Side-chain changes in a minibinder against a Micromonosporaceae carbonic anhydrase

The binder covered a patch of helices and adjoining loops on a carbonic anhydrase from Micromonosporaceae, where leucine, alanine and proline side chains lay among aspartates and arginines. The 70-residue minibinder met this surface with two helices. All structures and binding outcomes described here were computed, and none was measured.

Target sequence: MEALSDLLAGNRRFVGGRPRHGHHVSAAAAAASGDQQPSAVVIGCIDSRVPLEAIFDQTFGSICVVRSGAHVLDLAVRGSVEFALGQLRVPLVVVLGHERCGAVGLTIEALRAGQRPDGAMAYLFDQIAPAVLDVGLDAEDLQSRAVRRHVERTVEQLGTFAVPGQVDIVGAVYDLDSGKVALLD

Starting binder sequence: RRRKMTKEEKRRKEIFEKYLLALHRFKKKFGGNPEVKYILYKLLMEGFKKTDEELEEIIKILEEIMEKNQ

The two are predicted to dock like this:
């Protein structure tokens, strides 16, 4: 209840134009309330340290955002991307991983233990584990390399479901320490 | 919070790491073929259901194939 109350208080500050963190109801929000024309869809992790609009300095209406554990593509994520590409005609998809991703780390730990997670976490594990296999458990910088490989694999998966037209699909990694986004080659 | 691993759990962990390394090396050598890549990812997932003895058998087969082709 206190967490919900705090969020609703934040929304009241947003509506009242007195935000603590830089956003409020404004002419920009009013201008974006019509038909949207976003320039990209960004697919990222649920990690609370990785706020996608803030990282790219974007405002209302400028990008679509989809977040899942370690940017894993389930049916809902795939459907959201298809909507952005087909209905909103966005020209760019960004897959954004991040250093020290918790889901990647837990996947490495589970693989070393020979134990697959139970429940819905197993789906995240199943989608990430191939990236860890590709790098190899004995590799130096395994977590960082697995993060990058998992981004690459996610981009590849999006390419096999390519929609018509001119769409760029890029992978990138966010550095939690510097705040930099580095594009993958 | 952390409990001590049994001898069986420690052996399983060691065998499973060897299994994953064998799959990784096999993929490096033969994974240019998409069908091989698919099979190796399937073996990755199926490995969790296999006994230590079954894993050791698969490791042996993969290593023999890799040796025959080098």
């Amino acid at each position: 209840m206190e967490a919900l109350s705090d969020l609703l208080a934040g929304n009241r500050r947003f509506v009242g134009g007195r935000p603590r963190h830089g956003h409020h109801v404004s002419a920009a929000a009013a201008a974006a309330s019509g038909d949207q024309q976003p320039s990209a869809v960004v697919i990222g992790c649920i990690d609370s340290r990785v706020p996608l609009e803030a990282i790219f300095d974007q405002t209302f209406g400028s990008i679509c955002v989809v977040r899942s554990g370690a940017h894993v593509l389930d049916l809902a994520v795939r459907g959201s991307v298809e909507f952005a590409l087909g209905q909103l005609r966005v020209p760019l998809v960004v897959v954004l991983g991040h250093e020290r991703c918790g889901a990647v780390g837990l996947t490495i730990e589970a693989l070393r233990a020979g134990q697959r997670p139970d429940g819905a976490m197993a789906y995240l594990f199943d989608q990430i584990a191939p990236a860890v296999l590709d790098v190899g458990l004995d590799a130096e910088d395994l977590q960082s390399r697995a993060v990058r490989r998992h981004v690459e694999r996610t981009v590849e998966q999006l390419g096999t479901f390519a929609v018509p037209g001119q769409v760029d699909i890029v992978g990138a990694v966010y550095d939690l320490d510097s705040g930099k986004v580095a594009l993958l080659d | 919070r952390r409990r001590k691993m049994t001898k069986e759990e420690k052996r399983r962990k060691e065998i499973f790491e060897k299994y994953l390394l064998a799959l990784h090396r096999f993929k490096k050598k033969f994974g240019g073929n998409p069908e091989v890549k698919y099979i190796l990812y399937k073996l990755l997932m199926e490995g969790f259901k296999k006994t230590d003895e079954e894993l050791e058998e698969i490791i042996k087969i993969l290593e023999e194939i890799m040796e025959k082709n080098q």

Round 1 made three changes in helix 1 of the starting binder: Lys13→Arg, Glu17→Gln and Lys27→Leu. Lys13 had rested against target Arg112, Glu17 had grazed it, and Lys27 had formed a salt bridge with target Asp134. The set was predicted to be beneficial and became the current lead. Arg13 met target Ala113, Gln17 hydrogen-bonded to the Arg112 backbone, and Leu27 lay against target Leu133 and Asp134. The added hydrogen bond and nonpolar contact may together have outweighed the lost salt bridge.

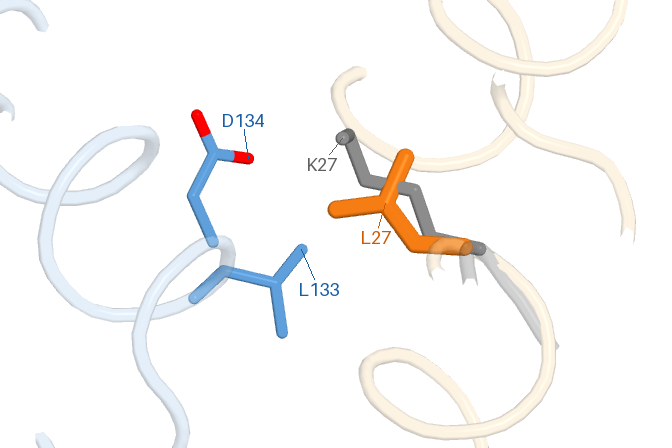
Lys27→Leu beside target Leu133 and Asp134, with the old side chain gray, the new one orange and target residues blue. Each close-up shows one of several predicted models, with close polar atoms joined by dashes; the text goes by what most predictions agree on, which may be fewer bonds.

Round 2 tested Tyr41→Phe in helix 2. The tyrosine had touched target Pro130 and Leu133 and hydrogen-bonded to Asp134 and Arg153. The modelled interface deteriorated, and tyrosine stayed. Phenylalanine still reached Pro130, Leu133 and Arg153 but lacked the hydroxyl for either bond, a plausible cost in this design.

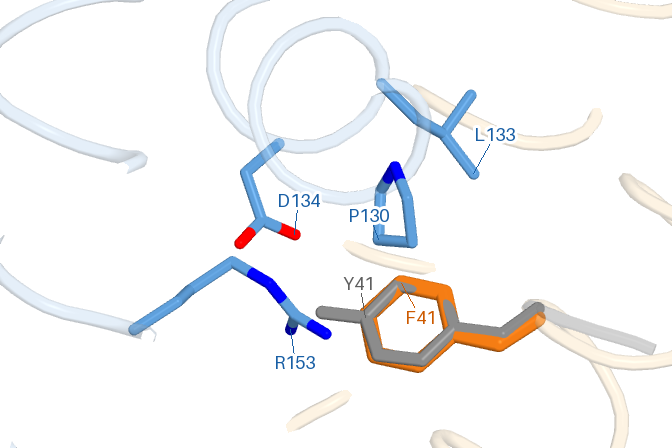
Tyr41→Phe with target Pro130, Leu133, Asp134 and Arg153.

Round 3 combined Leu20→Val, at a contact with target Leu111 and Leu137, and Met45→Leu, beside target Asp126. The pair was predicted to stabilize the complex and was carried forward. Val20 retained only Leu137 and Leu45 stayed against Asp126, while binder Phe16 and Phe48 both reached Leu111. The smaller valine may have made room for these rings, although neither change was tested alone.

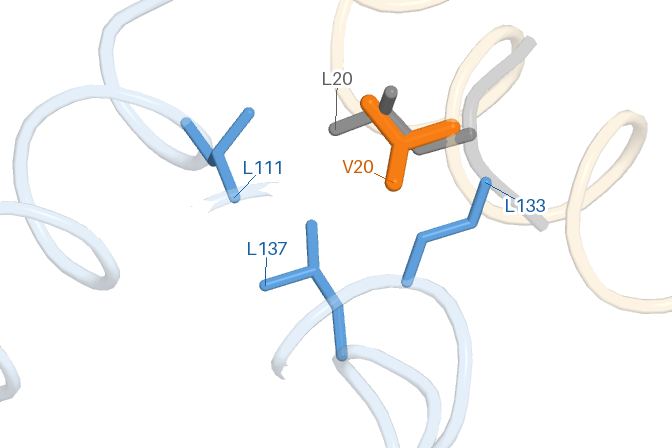
Leu20→Val with target Leu111, Leu133 and Leu137.

Round 4 introduced Gln17→Asp, Tyr41→Asn and Leu45→Arg. On the target, Gln17 had bonded to the Arg112 backbone, Tyr41 had bridged Asp134 and Arg153, and Leu45 had touched Asp126. The combination was predicted to be strongly deleterious and was dropped. The binder could not be placed reliably, so any role for the lost ring or the new charges remained conjecture.

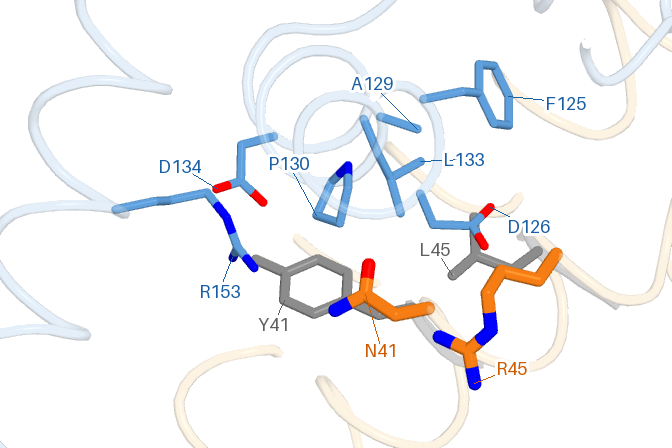
Tyr41→Asn and Leu45→Arg near target Asp126, Pro130, Asp134 and Arg153.

In round 5, Phe48→Ile replaced a helix 2 ring that lay against target Leu111, Phe125 and the Gly114–Arg116 loop. The change was predicted to be neutral and was not adopted. Isoleucine kept all of these partners except Leu111, and binder Arg12 gained a hydrogen bond to the Gly114 backbone. A bulky aliphatic group apparently served about as well as a ring.

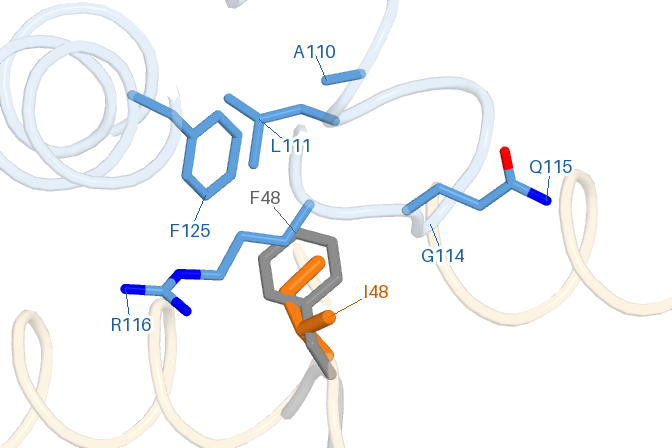
Phe48→Ile with target Leu111, Gly114–Arg116 and Phe125.

Round 6 brought together Phe16→Leu, Tyr41→Asn and Phe48→Met. Both phenylalanines had contacted target Leu111 and Gly114, while Tyr41 had spanned target Pro130, Leu133, Asp134 and Arg153. The modelled interface deteriorated sharply, and the current lead stood. Met48 preserved its predecessor's contacts, but Leu16 lost Leu111 and Asn41 touched only Pro130. Thinner packing at positions 16 and 41 and the missing hydrogen bonds probably contributed.

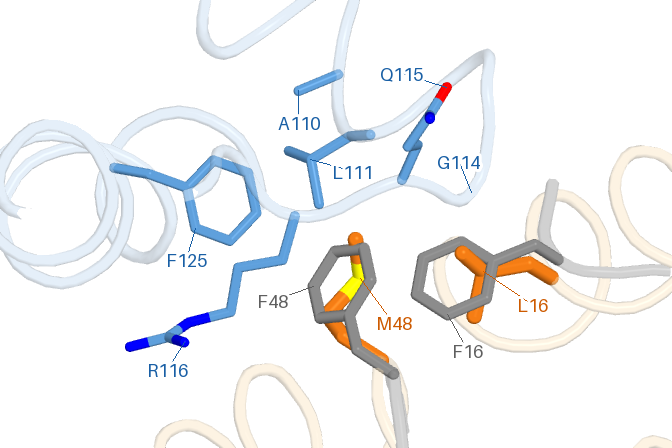
Phe48→Met and Phe16→Leu with target Leu111, Gly114–Arg116 and Phe125.

Round 7 made the single change Phe48→Glu, at the contact with target Leu111, Phe125 and the Gly114–Arg116 loop. It was predicted to destabilize the complex severely and was discarded. No dependable bound arrangement emerged. Despite nearby Arg116, stripping water from a carboxylate in this partly nonpolar site was probably too costly.

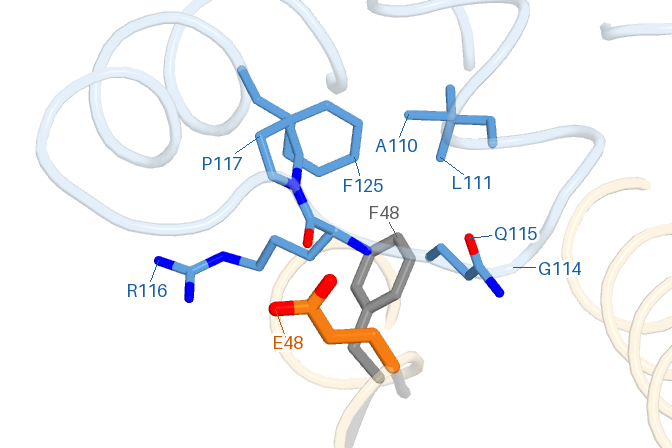
Phe48→Glu laid onto the current lead's pose, near target Leu111, Arg116 and Phe125.

Round 8 examined Leu21→Met in helix 1, where leucine touched target Asp138. The predicted effect was neutral, so leucine remained. Methionine made the same contact and, being uncharged, presumably offered the carboxylate nothing new.

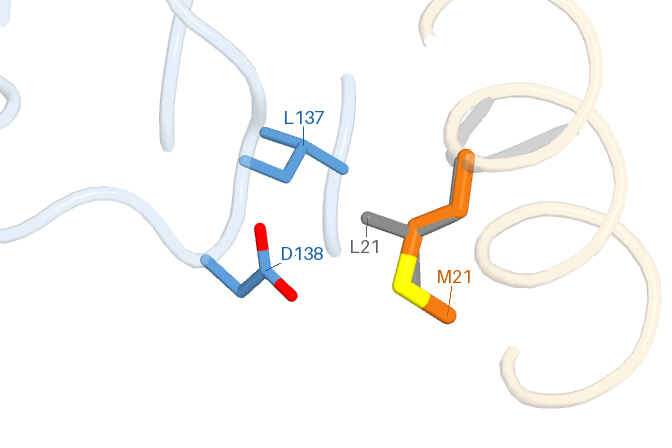
Leu21→Met beside target Leu137 and Asp138.

Round 9 repeated Tyr41→Phe, now in a binder carrying Val20 and Leu45, with the tyrosine still bonded to target Asp134 and Arg153. This time the change was predicted to be neutral, and the current lead was retained. Both bonds disappeared again, but binder Arg12 bonded to the target Gly114 backbone and binder Arg13 reached target Arg112. These gains may have offset the loss, suggesting that the hydroxyl's value depended on the rest of the interface.

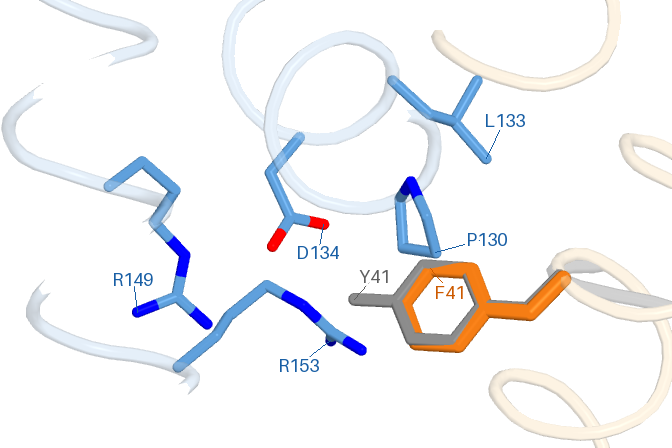
Tyr41→Phe among target Pro130, Leu133, Asp134, Arg149 and Arg153.

Round 10 paired Arg13→Tyr, next to target Ala113, with Phe48→Glu, where the ring met target Leu111, Phe125 and the neighboring loop. The pair was predicted to be highly deleterious and was set aside. The model gave no reliable placement. Glu48 alone had done the same and was probably sufficient to explain this result.

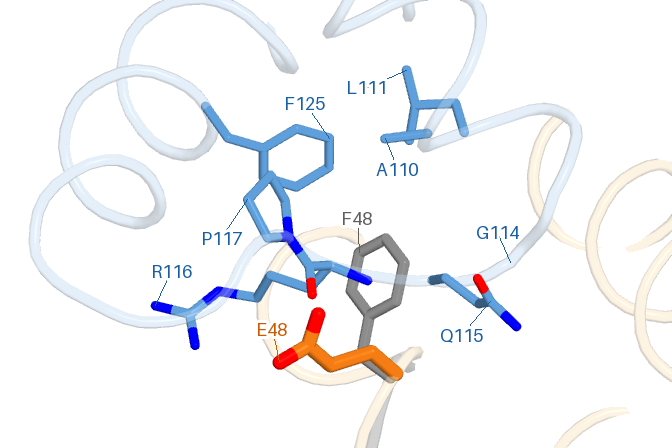
Phe48→Glu overlaid on the current lead's pose, with target Leu111, Gly114–Pro117 and Phe125.

Round 11 comprised Arg13→Lys, Tyr41→Phe and Leu45→Phe. On the target, Arg13 had touched Ala113, Tyr41 had bonded to Asp134 and Arg153, and Leu45 had adjoined Asp126. The modelled interface deteriorated greatly, and none was kept. Lys13 stayed on Ala113, Phe41 lost both polar partners, and Phe45 spread onto target Phe125 and Pro130, while binder Phe48 left target Leu111. The added ring may have displaced its neighbors, but its effect was not isolated.

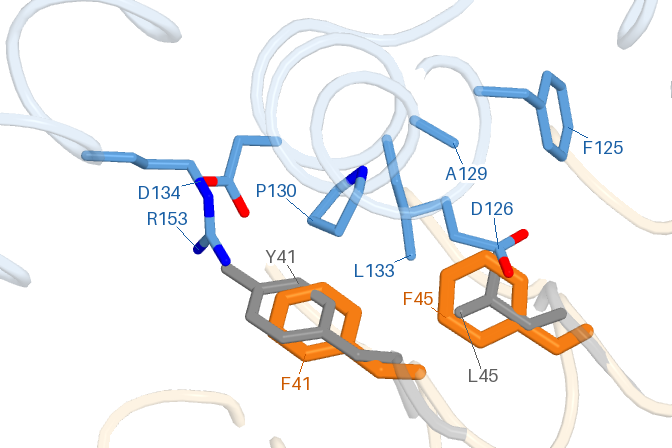
Tyr41→Phe and Leu45→Phe with target Phe125, Asp126, Pro130, Asp134 and Arg153.

Round 12 applied Leu27→Val and Leu44→Glu. Leu27 had contacted target Leu133 and Asp134, and Leu44, in helix 2, had sat among target Leu111, Ala129 and Leu133. The changes were predicted to destabilize the complex greatly and were rejected. No trustworthy bound structure resulted. A charge among nonpolar side chains was a likely cause, though the shortening at position 27 may also have mattered.

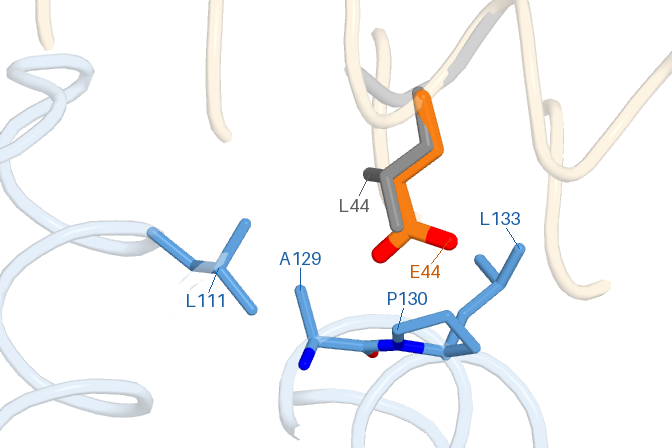
Leu44→Glu laid onto the current lead's pose, among target Leu111, Ala129, Pro130 and Leu133.

In round 13, Leu44→Tyr altered the same contact with target Leu111, Ala129 and Leu133. It was predicted to be strongly deleterious, and leucine was retained. Tyrosine touched the same residues, so the contacts did not explain the result. Its larger, polar-tipped ring may have fitted the space poorly.

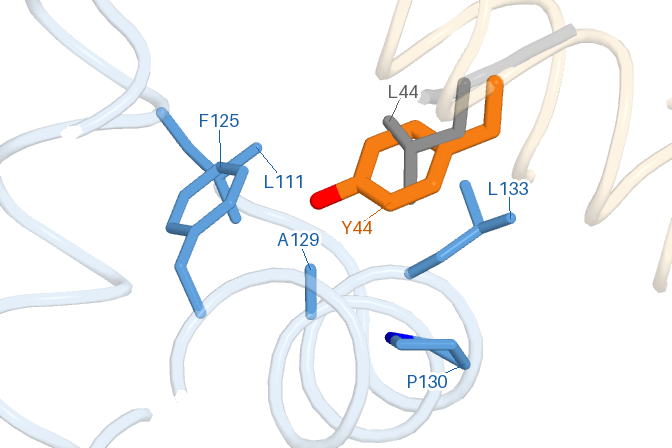
Leu44→Tyr with target Leu111, Phe125, Ala129 and Leu133.

Round 14 combined Arg13→Trp, His24→Val and Phe48→Gln. On the target, Arg13 had met Ala113, His24 had hydrogen-bonded to the Leu133 backbone, and Phe48 had covered Leu111, Phe125 and the adjacent loop. A large deterioration of the modelled interface left the current lead in place. The binder's position could not be established. Valine's side chain could form no hydrogen bond and glutamine made a hydrophobic contact polar, but the cause could not be assigned to one change.

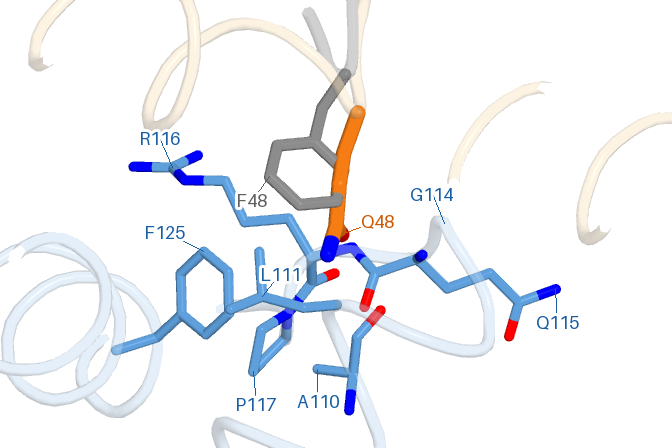
Phe48→Gln overlaid on the current lead's pose, near target Leu111, Arg116 and Phe125.

Round 15 tested Arg13→Tyr alone, at the helix 1 contact with target Ala113. The change was predicted to destabilize the complex and was not kept. Tyrosine touched both Ala113 and target Arg112, but binder Gln17 lost its bond to the Arg112 backbone. The ring may have gained its extra contact at that bond's expense.

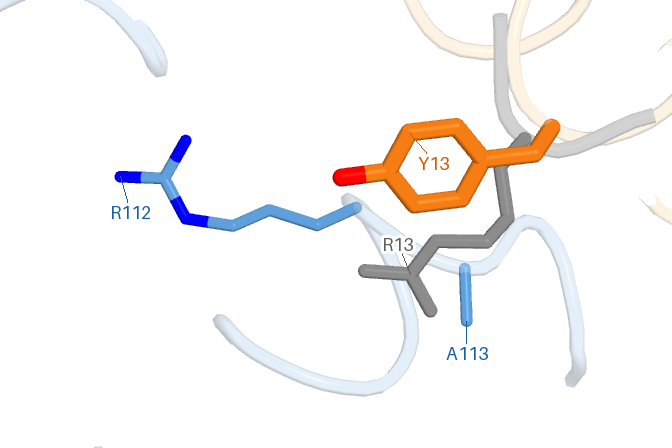
Arg13→Tyr beside target Arg112 and Ala113.

Round 16 introduced Leu23→Phe, His24→Leu and Leu27→Trp in helix 1. Both leucines had lain against target Leu133, and His24 had bonded to its backbone. The set was predicted to be deleterious and was dropped. Leu24 touched Leu133 without that bond, neither new ring held a consistent target contact, and binder Tyr41 lost target Arg153. The extra bulk apparently failed to replace the earlier close fit.

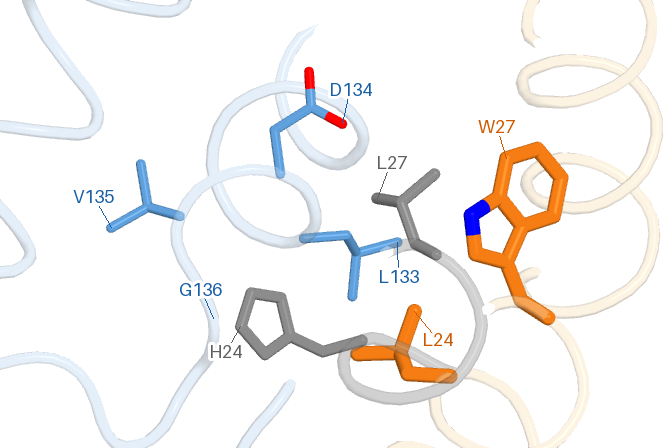
His24→Leu and Leu27→Trp along target Leu133–Gly136.

Round 17 made Leu40→Tyr and Leu45→Ile in helix 2, where Leu40 had only brushed target Leu133 and Leu45 had met target Asp126. The modelled interface deteriorated severely, and both leucines stayed. With no credible bound geometry, contacts offered no explanation. Crowding by tyrosine and the poorer helical fit of β-branched isoleucine were both possible.

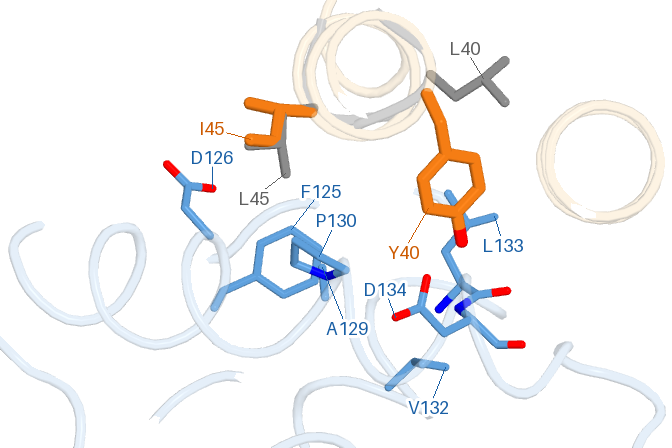
Leu45→Ile and Leu40→Tyr laid onto the current lead's pose, near target Asp126, Pro130 and Leu133.

Round 18 tested Leu21→Arg at the contact with Asp138 in a target loop. The change was predicted to be beneficial and was adopted. Arginine kept the contact and added a salt bridge, while binder Arg12 bonded to the target Gly114 backbone. Because methionine had been neutral here, and the Arg12 bond had also appeared in neutral variants, charge pairing was the likeliest reason.

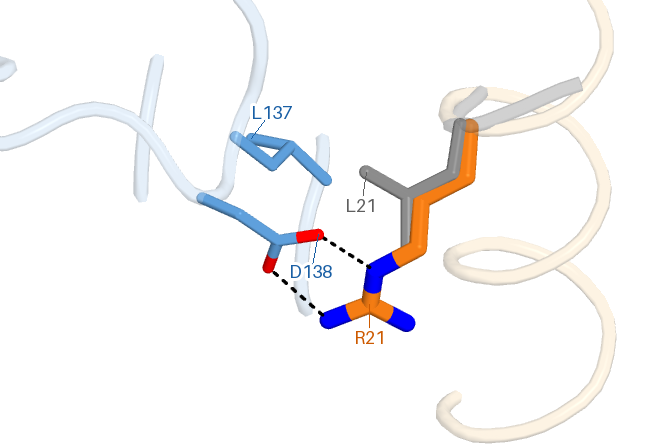
Leu21→Arg beside target Leu137 and Asp138.

The round 18 design was the best overall, with a confidently modelled interface that was greatly improved over the start. It carried Lys13→Arg, Glu17→Gln, Leu20→Val, Leu21→Arg, Lys27→Leu and Met45→Leu.

Final binder sequence: RRRKMTKEEKRRREIFQKYVRALHRFLKKFGGNPEVKYILYKLLLEGFKKTDEELEEIIKILEEIMEKNQ

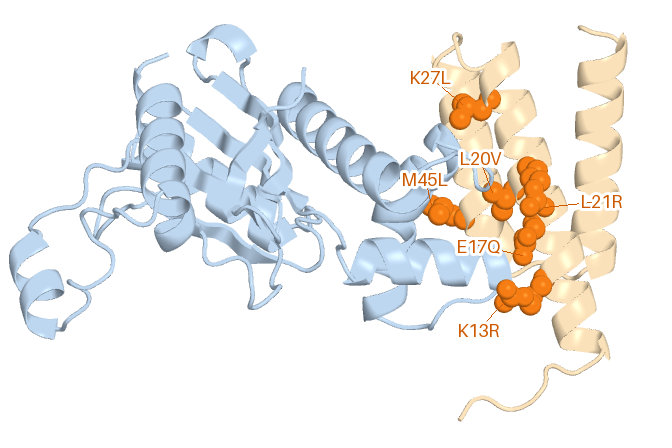
The final complex, with the target pale blue, the binder pale orange and side chains that differ from the start as orange spheres.

Overall, the predictions favored a closely fitted nonpolar center over target Leu111, Ala129, Leu133 and Leu137, supplied by binder Phe16, Val20, Leu23, Leu27, Leu44 and Phe48. Single changes supported leucine at position 44 and a bulky hydrophobic residue, phenylalanine or isoleucine, at 48. An aromatic ring was favored at 41, with tyrosine the safer choice for reaching target Asp134 and Arg153. Around this center, the models favored Arg21 opposite target Asp138, along with hydrogen bonds from Gln17 and His24 to the target backbone and Leu45 beside target Asp126, although those last three positions were varied only in combinations. The predictions argued against glutamate at 48 and tyrosine at 13 or 44 and, less directly, against a charge at 44, a short polar residue at 41, and added rings at 23, 27, 40 or 45.